# A nanobody against lumazine synthase

The target is a bacterial 6,7-dimethyl-8-ribityllumazine synthase: MSRFLIVEARFYDHLNDMLVAGARAALTAAGHQVDVITVPGALEIPGAIALADGAGDYDGYVGIGVVIRGETYHFEIVAGESARGIMALTMDGIAIGNGILTVENEQQALVRADPAQKDKGGEAAKAAIALLKLRERFGA

The starting nanobody is: EVQLQASGGGLVQAGGSLRLSCAASRSIFGALYMGWYRQAPGKQRELVASILDSGRTHYPDSVKGRFAISRDNAENTVYLQMNSLKPEDTAVYYCNTLFDNGRSFWGQGTQVTVSS

In silico complex, binder last:
Amino acid sequence: MSRFLIVEARFYDHLNDMLVAGARAALTAAGHQVDVITVPGALEIPGAIALADGAGDYDGYVGIGVVIRGETYHFEIVAGESARGIMALTMDGIAIGNGILTVENEQQALVRADPAQKDKGGEAAKAAIALLKLRERFGA
Amino acid sequence: EVQLQASGGGLVQAGGSLRLSCAASRSIFGALYMGWYRQAPGKQRELVASILDSGRTHYPDSVKGRFAISRDNAENTVYLQMNSLKPEDTAVYYCNTLFDNGRSFWGQGTQVTVSS
């Protein structure tokens, strides 16, 4: 049994609800405890994970958010830098599953968020579990 | 293994109402997410209502204000109340339930036909 933290950015409440439900389902199925916190945006997710891991209360993490392309370059900055931040933390050995959707429209997001369809929240949680197992296998 | 049984479909005139039921073969206490979906011929399946274990619901704009999802844990059943029905609501309706064991289950469909 391990403790996982879901860090979410909620611009689209119903899509986040679906992603979180999928992630919670996968984590509880594996016998883990799950807490959820909310941050202002996807750019804050990597930093919040880093702060939480530094405090030492959690073994693994799932980042959850929905970034839908708009008119400006802002989408590319948010999508790219949130992913880059998460990647950097995972290369330091922090077990993180990335459930931040980066899509062109709401329909693409809905199909991916829905636990009955692509269930990207559940997939992100399973990735976090897998990384934690690898960390335990290779760490001392 | 959970069996979901959807019922309550039928033929109704536009402006009418129907109540769909999705009965589970065991307790829905551990259900984290429950949803109703519909699929018209030649169309993709679409979500029309969802309810979380917290009780929070969601509806797409096409049905908002007309459809209401609810759950009755004592009866192990999820309901979809459909009011002010339109011919565009004609479809096969399906329920889905995601449990805290990570398993998701689909019910068999029930046909809803709304005549003009």

The site combines a helical stretch of the target, from D13 to A29, with L110 and the loop from D114 to Q117. Numbering runs sequentially along each chain, with no antibody scheme. All structures and binding outcomes here are predictions, with no measurements behind them. Each design is compared with the parent sequence, the best one so far.

## The helix around the target's A25

We begin with L to F at position 32 in CDR1 and H to Y at position 58 in CDR2. The modelled interaction gets stronger. The binder's F32 keeps leucine's contacts with the target's R24 and A25 and adds T28, while Y58 extends from the target's H14 to M18. The extra coverage plausibly outweighs a lost backbone hydrogen bond from the binder's D100 to T28. Both swaps enter the parent sequence.

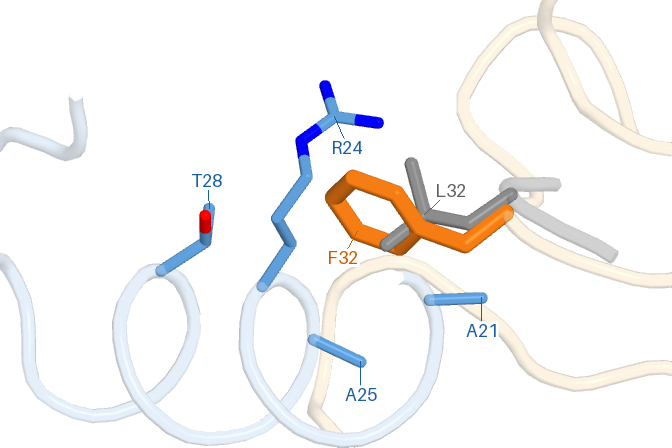
L to F at position 32 beside the target's A21, R24, A25 and T28, with the old side chain gray, the new one orange and target residues blue. Throughout, dashed lines are the polar contacts of just the one model drawn; the text goes by what most predictions agree on, which may be fewer bonds.

Next come Y to F at position 33, F to Y at position 99 and D to L at position 100. This design scores far below the parent sequence. The binder's Y33 rested on the target's M18 and P115, and its CDR3 residues 99 and 100 grazed the helix. The variant has no reliable pose, so contacts cannot tell us why.

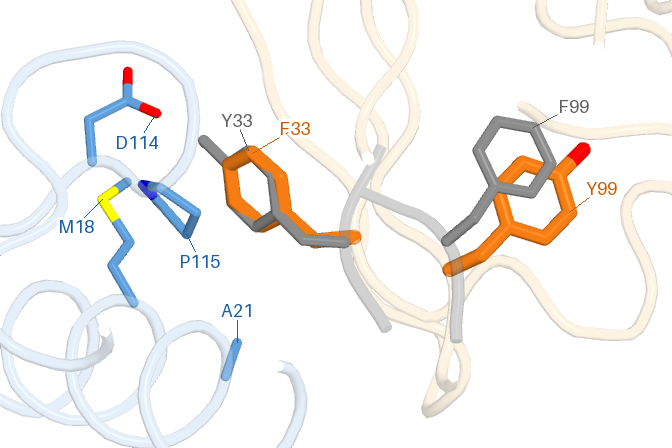
Y to F at position 33 and F to Y at position 99, with the target's M18, A21, D114 and P115.

Now take F to N at position 32, N to F at position 96 and G to I at position 102. The set is predicted to be very harmful. The binder's F96 adds the target's P115 to its A116 contact, and I102 only brushes A29. However, the small, polar N32 hardly reaches the helix, and Y33 loses the target's M18. Lost nonpolar contact is a likely cost.

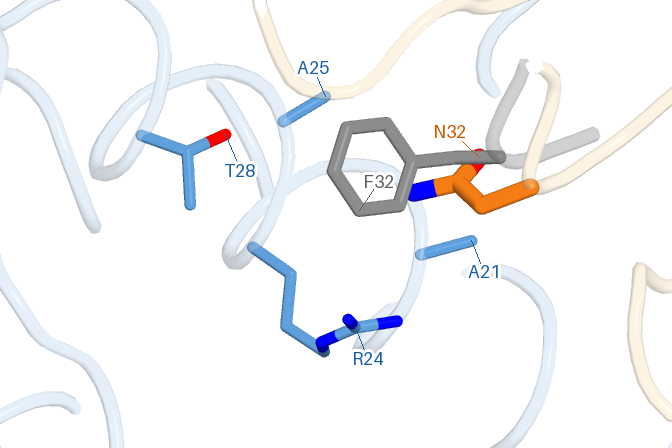
F to N at position 32, with the target's A21, R24, A25 and T28.

With G to W at position 102 and S to M at position 104, the modelled interaction gets much weaker. Yet tryptophan covers the target's A25, A26, G122 and K126 and hydrogen-bonds to D119, while methionine meets P115 and A116. Elsewhere, the binder's D100 regains backbone bonds, but its Y33 and N96 lose their contacts with M18 and A116. A bulkier CDR3 may disturb the central fit.

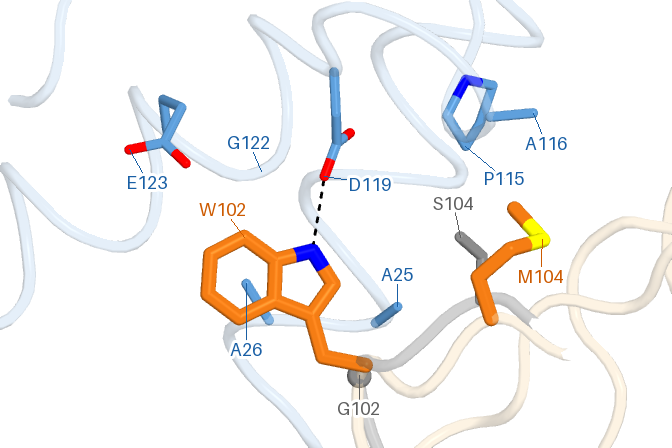
G to W at position 102 and S to M at position 104, with the target's A25, A26, P115, A116 and D119.

Our next design combines F to I at position 32, L to M at position 52 and S to D at position 104. It scores far below the parent sequence. The binder's F32 lay along the helix, L52 met the target's D17 and S104 skimmed the loop. No dependable pose emerges to separate the swaps.

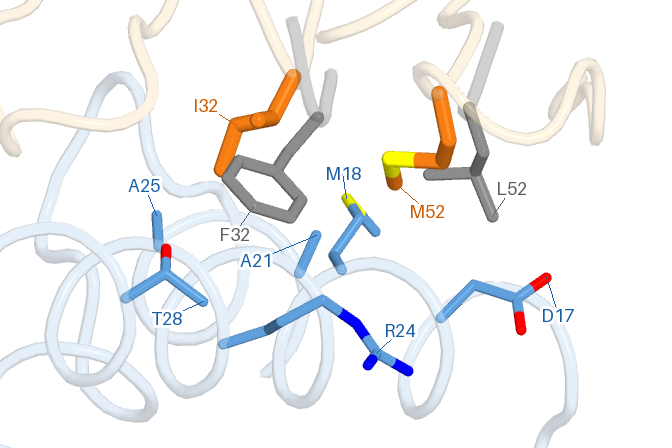
F to I at position 32 and L to M at position 52, with the target's D17, M18, R24, A25 and T28.

Within CDR3, we have N to L at position 96, D to Y at position 100 and G to M at position 102. The predicted harm is large. Leucine keeps the target's A116, tyrosine settles on A25 and T28, and methionine finds no stable partner. Despite gains elsewhere, the binder's F32 and D53 both lose the target's R24, and Y33 loses M18, suggesting a shifted fit.

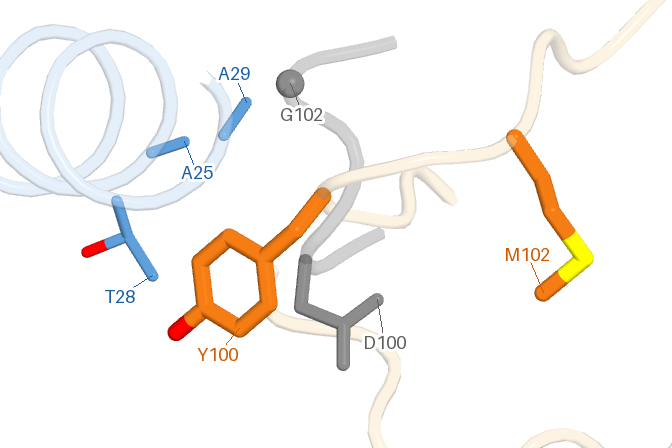
D to Y at position 100 and G to M at position 102, with the target's A25, T28 and A29.

## The patch between the target's M18 and P115

Consider Y to W at position 33, Y to R at position 58 and L to K at position 98. The modelled interaction gets far weaker, with no trustworthy pose. All three original residues touched nonpolar parts of the target, with the binder's L98 on A25 and P115. Added bulk and charge may suit this surface poorly.

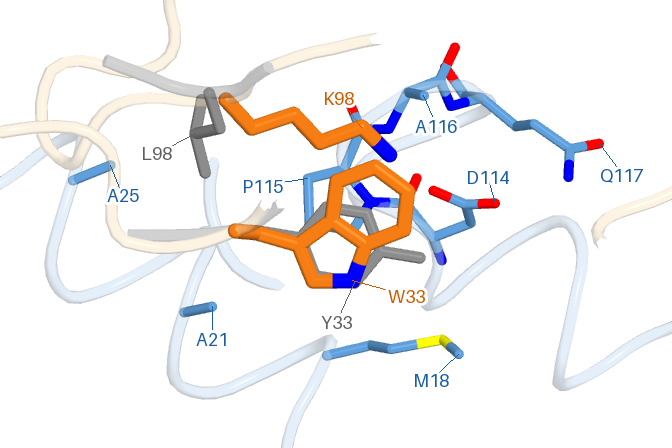
L to K at position 98 and Y to W at position 33, laid onto the earlier pose near the target's M18, A25 and P115.

Then we have Y to F at position 33, L to V at position 52 and F to Y at position 99. Together they are predicted to be helpful and join the parent sequence. Their own contacts persist: phenylalanine on the target's M18 and P115, valine on D17, tyrosine lightly on A25. Nearby, the binder's F32 gains the target's A21, and D100 recovers backbone hydrogen bonds to T28 and A29, suggesting better seating. The same swaps at 33 and 99 appeared in the second design, which casts suspicion on its leucine at 100, though position 52 also differs.

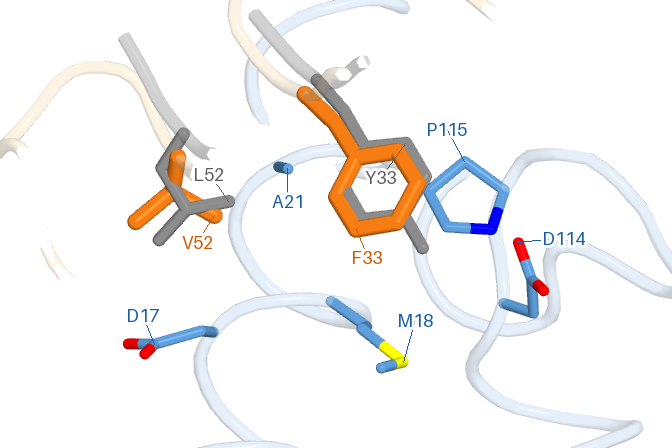
Y to F at position 33 and L to V at position 52, with the target's D17, M18 and P115.

L to F at position 98 comes with G to S at position 102, and the pair scores far below the new parent sequence. Leucine spanned the target's A21, A25 and P115; phenylalanine holds only P115, and serine just grazes K126. The binder's N96 also loses A116, and D100 its bond to T28. A flat ring may fit poorly between helix and loop.

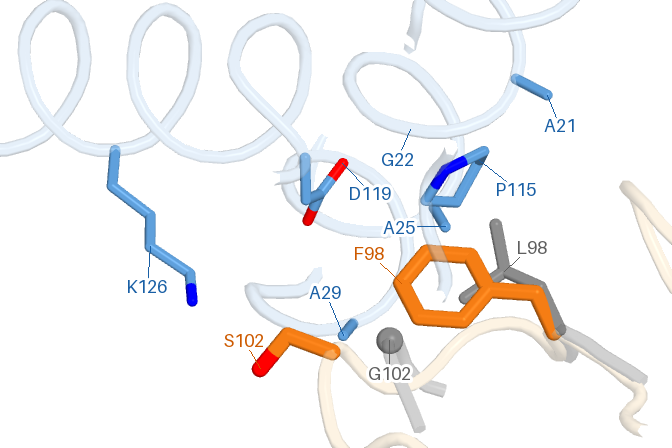
L to F at position 98 and G to S at position 102, with the target's A21, A25, P115 and K126.

For F to D at position 33 and D to N at position 100, the prediction is again very harmful. No credible pose remains. The binder's F33 covered the target's M18 and P115, where a carboxylate would be expensive to bury, though we cannot discount replacing the backbone-bonded D100.

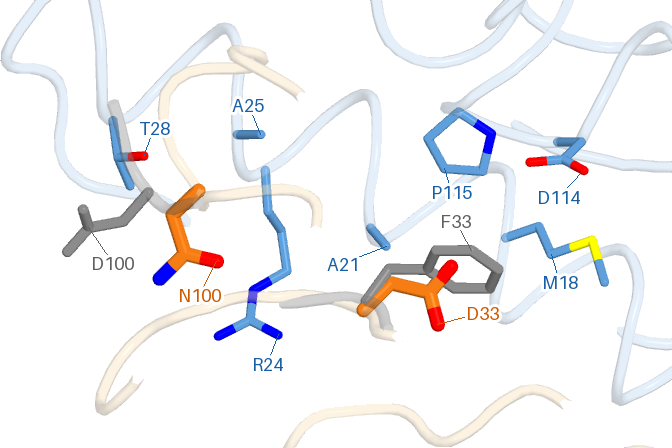
F to D at position 33 and D to N at position 100, laid onto the earlier pose near the target's M18, T28 and P115.

## Around the target's R24 and H14

Here are F to L at position 32, D to P at position 53 and Y to F at position 58. The combination is predicted to be harmless, scoring about level, and the parent sequence stays. Leucine gives up the target's A21 and T28, and proline loses the salt bridge to R24. Phenylalanine keeps H14 and M18 and adds L110, perhaps compensating. That salt bridge looks dispensable in this setting.

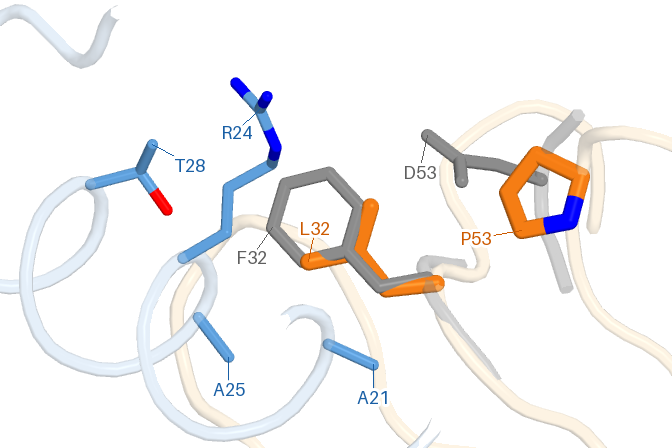
F to L at position 32 and D to P at position 53, with the target's A21, R24, A25 and T28.

With F to I at position 32 and G to Y at position 102, the modelled interaction gets weaker. Isoleucine keeps the target's A21 and A25 but loses R24 and T28. Tyrosine gains a broad patch, with hydrogen bonds to the target's D119 and K126. As with tryptophan, extra contacts here do not ensure a better prediction.

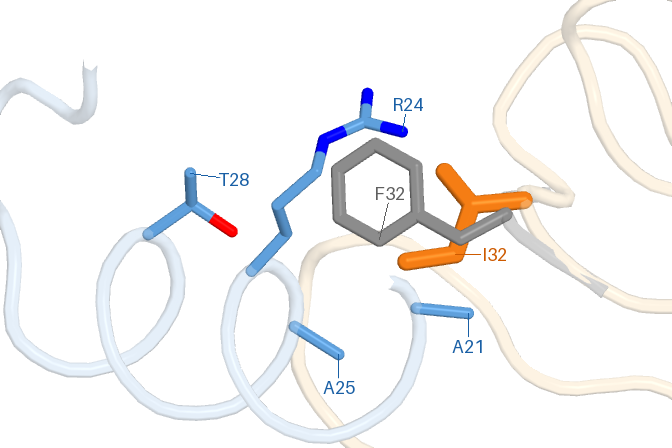
F to I at position 32, with the target's A21, R24, A25 and T28.

We turn to D to V at position 53, Y to H at position 58 and L to I at position 98. This design scores far below the parent sequence. The original residues met the target's R24, its H14 and M18, and its A21, A25 and P115, respectively. Isoleucine's branching might fit badly, but without a convincing pose that is a guess.

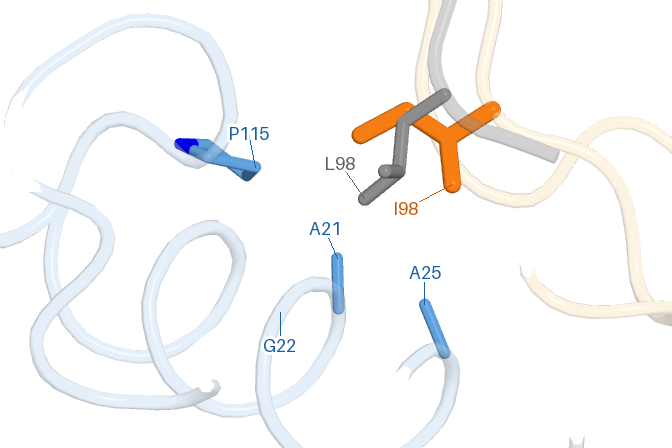
L to I at position 98, with the target's A21, G22, A25 and P115.

Y to H at position 58, paired with N to D at position 96, is predicted to be very harmful. The pose is again uncertain. Histidine was compatible with the starting pose, so suspicion leans toward the aspartate, which replaces a neutral residue on the target's A116, near the acidic D114.

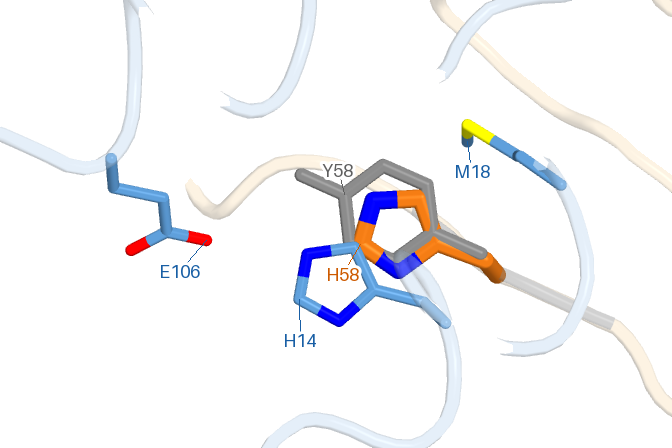
Y to H at position 58, laid onto the earlier pose near the target's H14, M18 and E106.

## CDR1 and its neighbours

F to M at position 33 and S to G at position 50 leave the modelled interaction essentially unchanged, and neither is kept. Methionine covers the target's M18 and P115 as the ring did, while glycine gives up only a faint touch on M18. This patch apparently accepts a flexible nonpolar chain too.

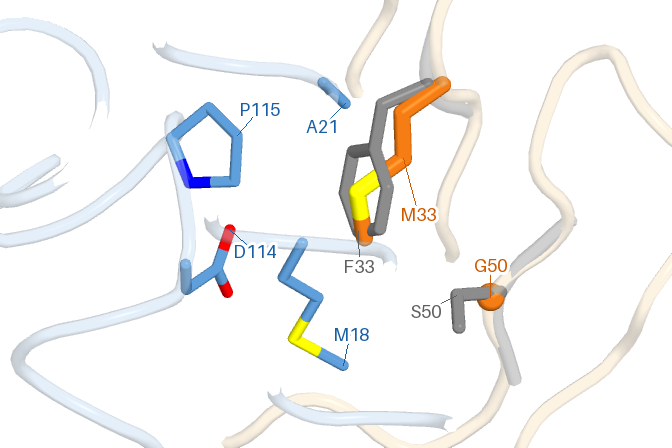
F to M at position 33 and S to G at position 50, with the target's M18, A21, D114 and P115.

Now take F to S at position 29 and F to L at position 32. This design scores above the parent sequence and replaces it. Neither residue at binder position 29 holds a lasting contact, and leucine keeps only the target's R24 and A25. The binder's L98 also loses A21, and D100 its bond to A29. Contacts do not explain the gain; a change in CDR1's shape is one possibility.

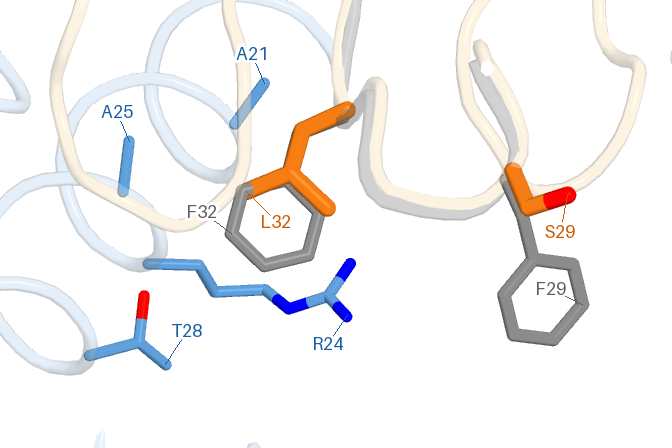
F to L at position 32 and F to S at position 29, with the target's A21, R24, A25 and T28.

## The whole interface

That design is the best overall, scoring far above the start with a confidently modelled interface: EVQLQASGGGLVQAGGSLRLSCAASRSISGALFMGWYRQAPGKQRELVASIVDSGRTYYPDSVKGRFAISRDNAENTVYLQMNSLKPEDTAVYYCNTLYDNGRSFWGQGTQVTVSS

It carries S29, F33, V52, Y58 and Y99, with position 32 back at leucine.

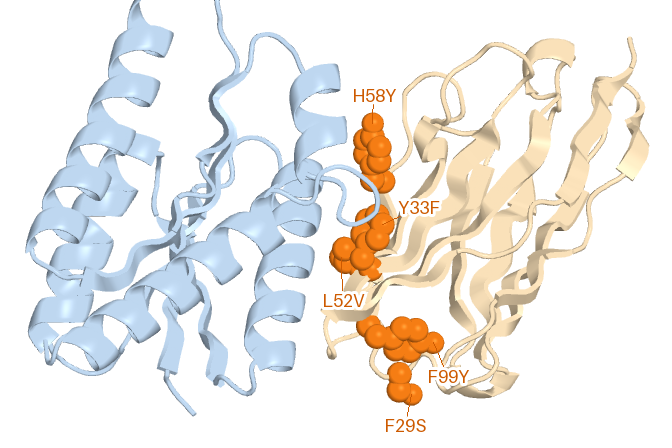
The final complex, with the target pale blue, the binder pale orange and side chains that differ from the start as orange spheres.

What does this target want? The predictions favor nonpolar contact across its helix and loop: binder L or F at 32 against R24 and A25, F or M at 33 against M18 and P115, Y or F at 58 against H14 and M18, and leucine at 98 between A25 and P115. Around these, they favor keeping the binder's V52 and R56 on the target's D17, Y37 hydrogen-bonded to D114, N96 and W106 on A116, and D100 backbone-bonded to T28. The binder's D53 pairs with the target's R24 but appears replaceable.

The predictions disfavor charge at binder positions 33, 96 and 98, and every design replacing N96, L98, D100 or G102 scores lower. Because the swaps come in groups, these are tendencies, but they favor preserving the central fit over enlarging CDR3 to collect more contacts.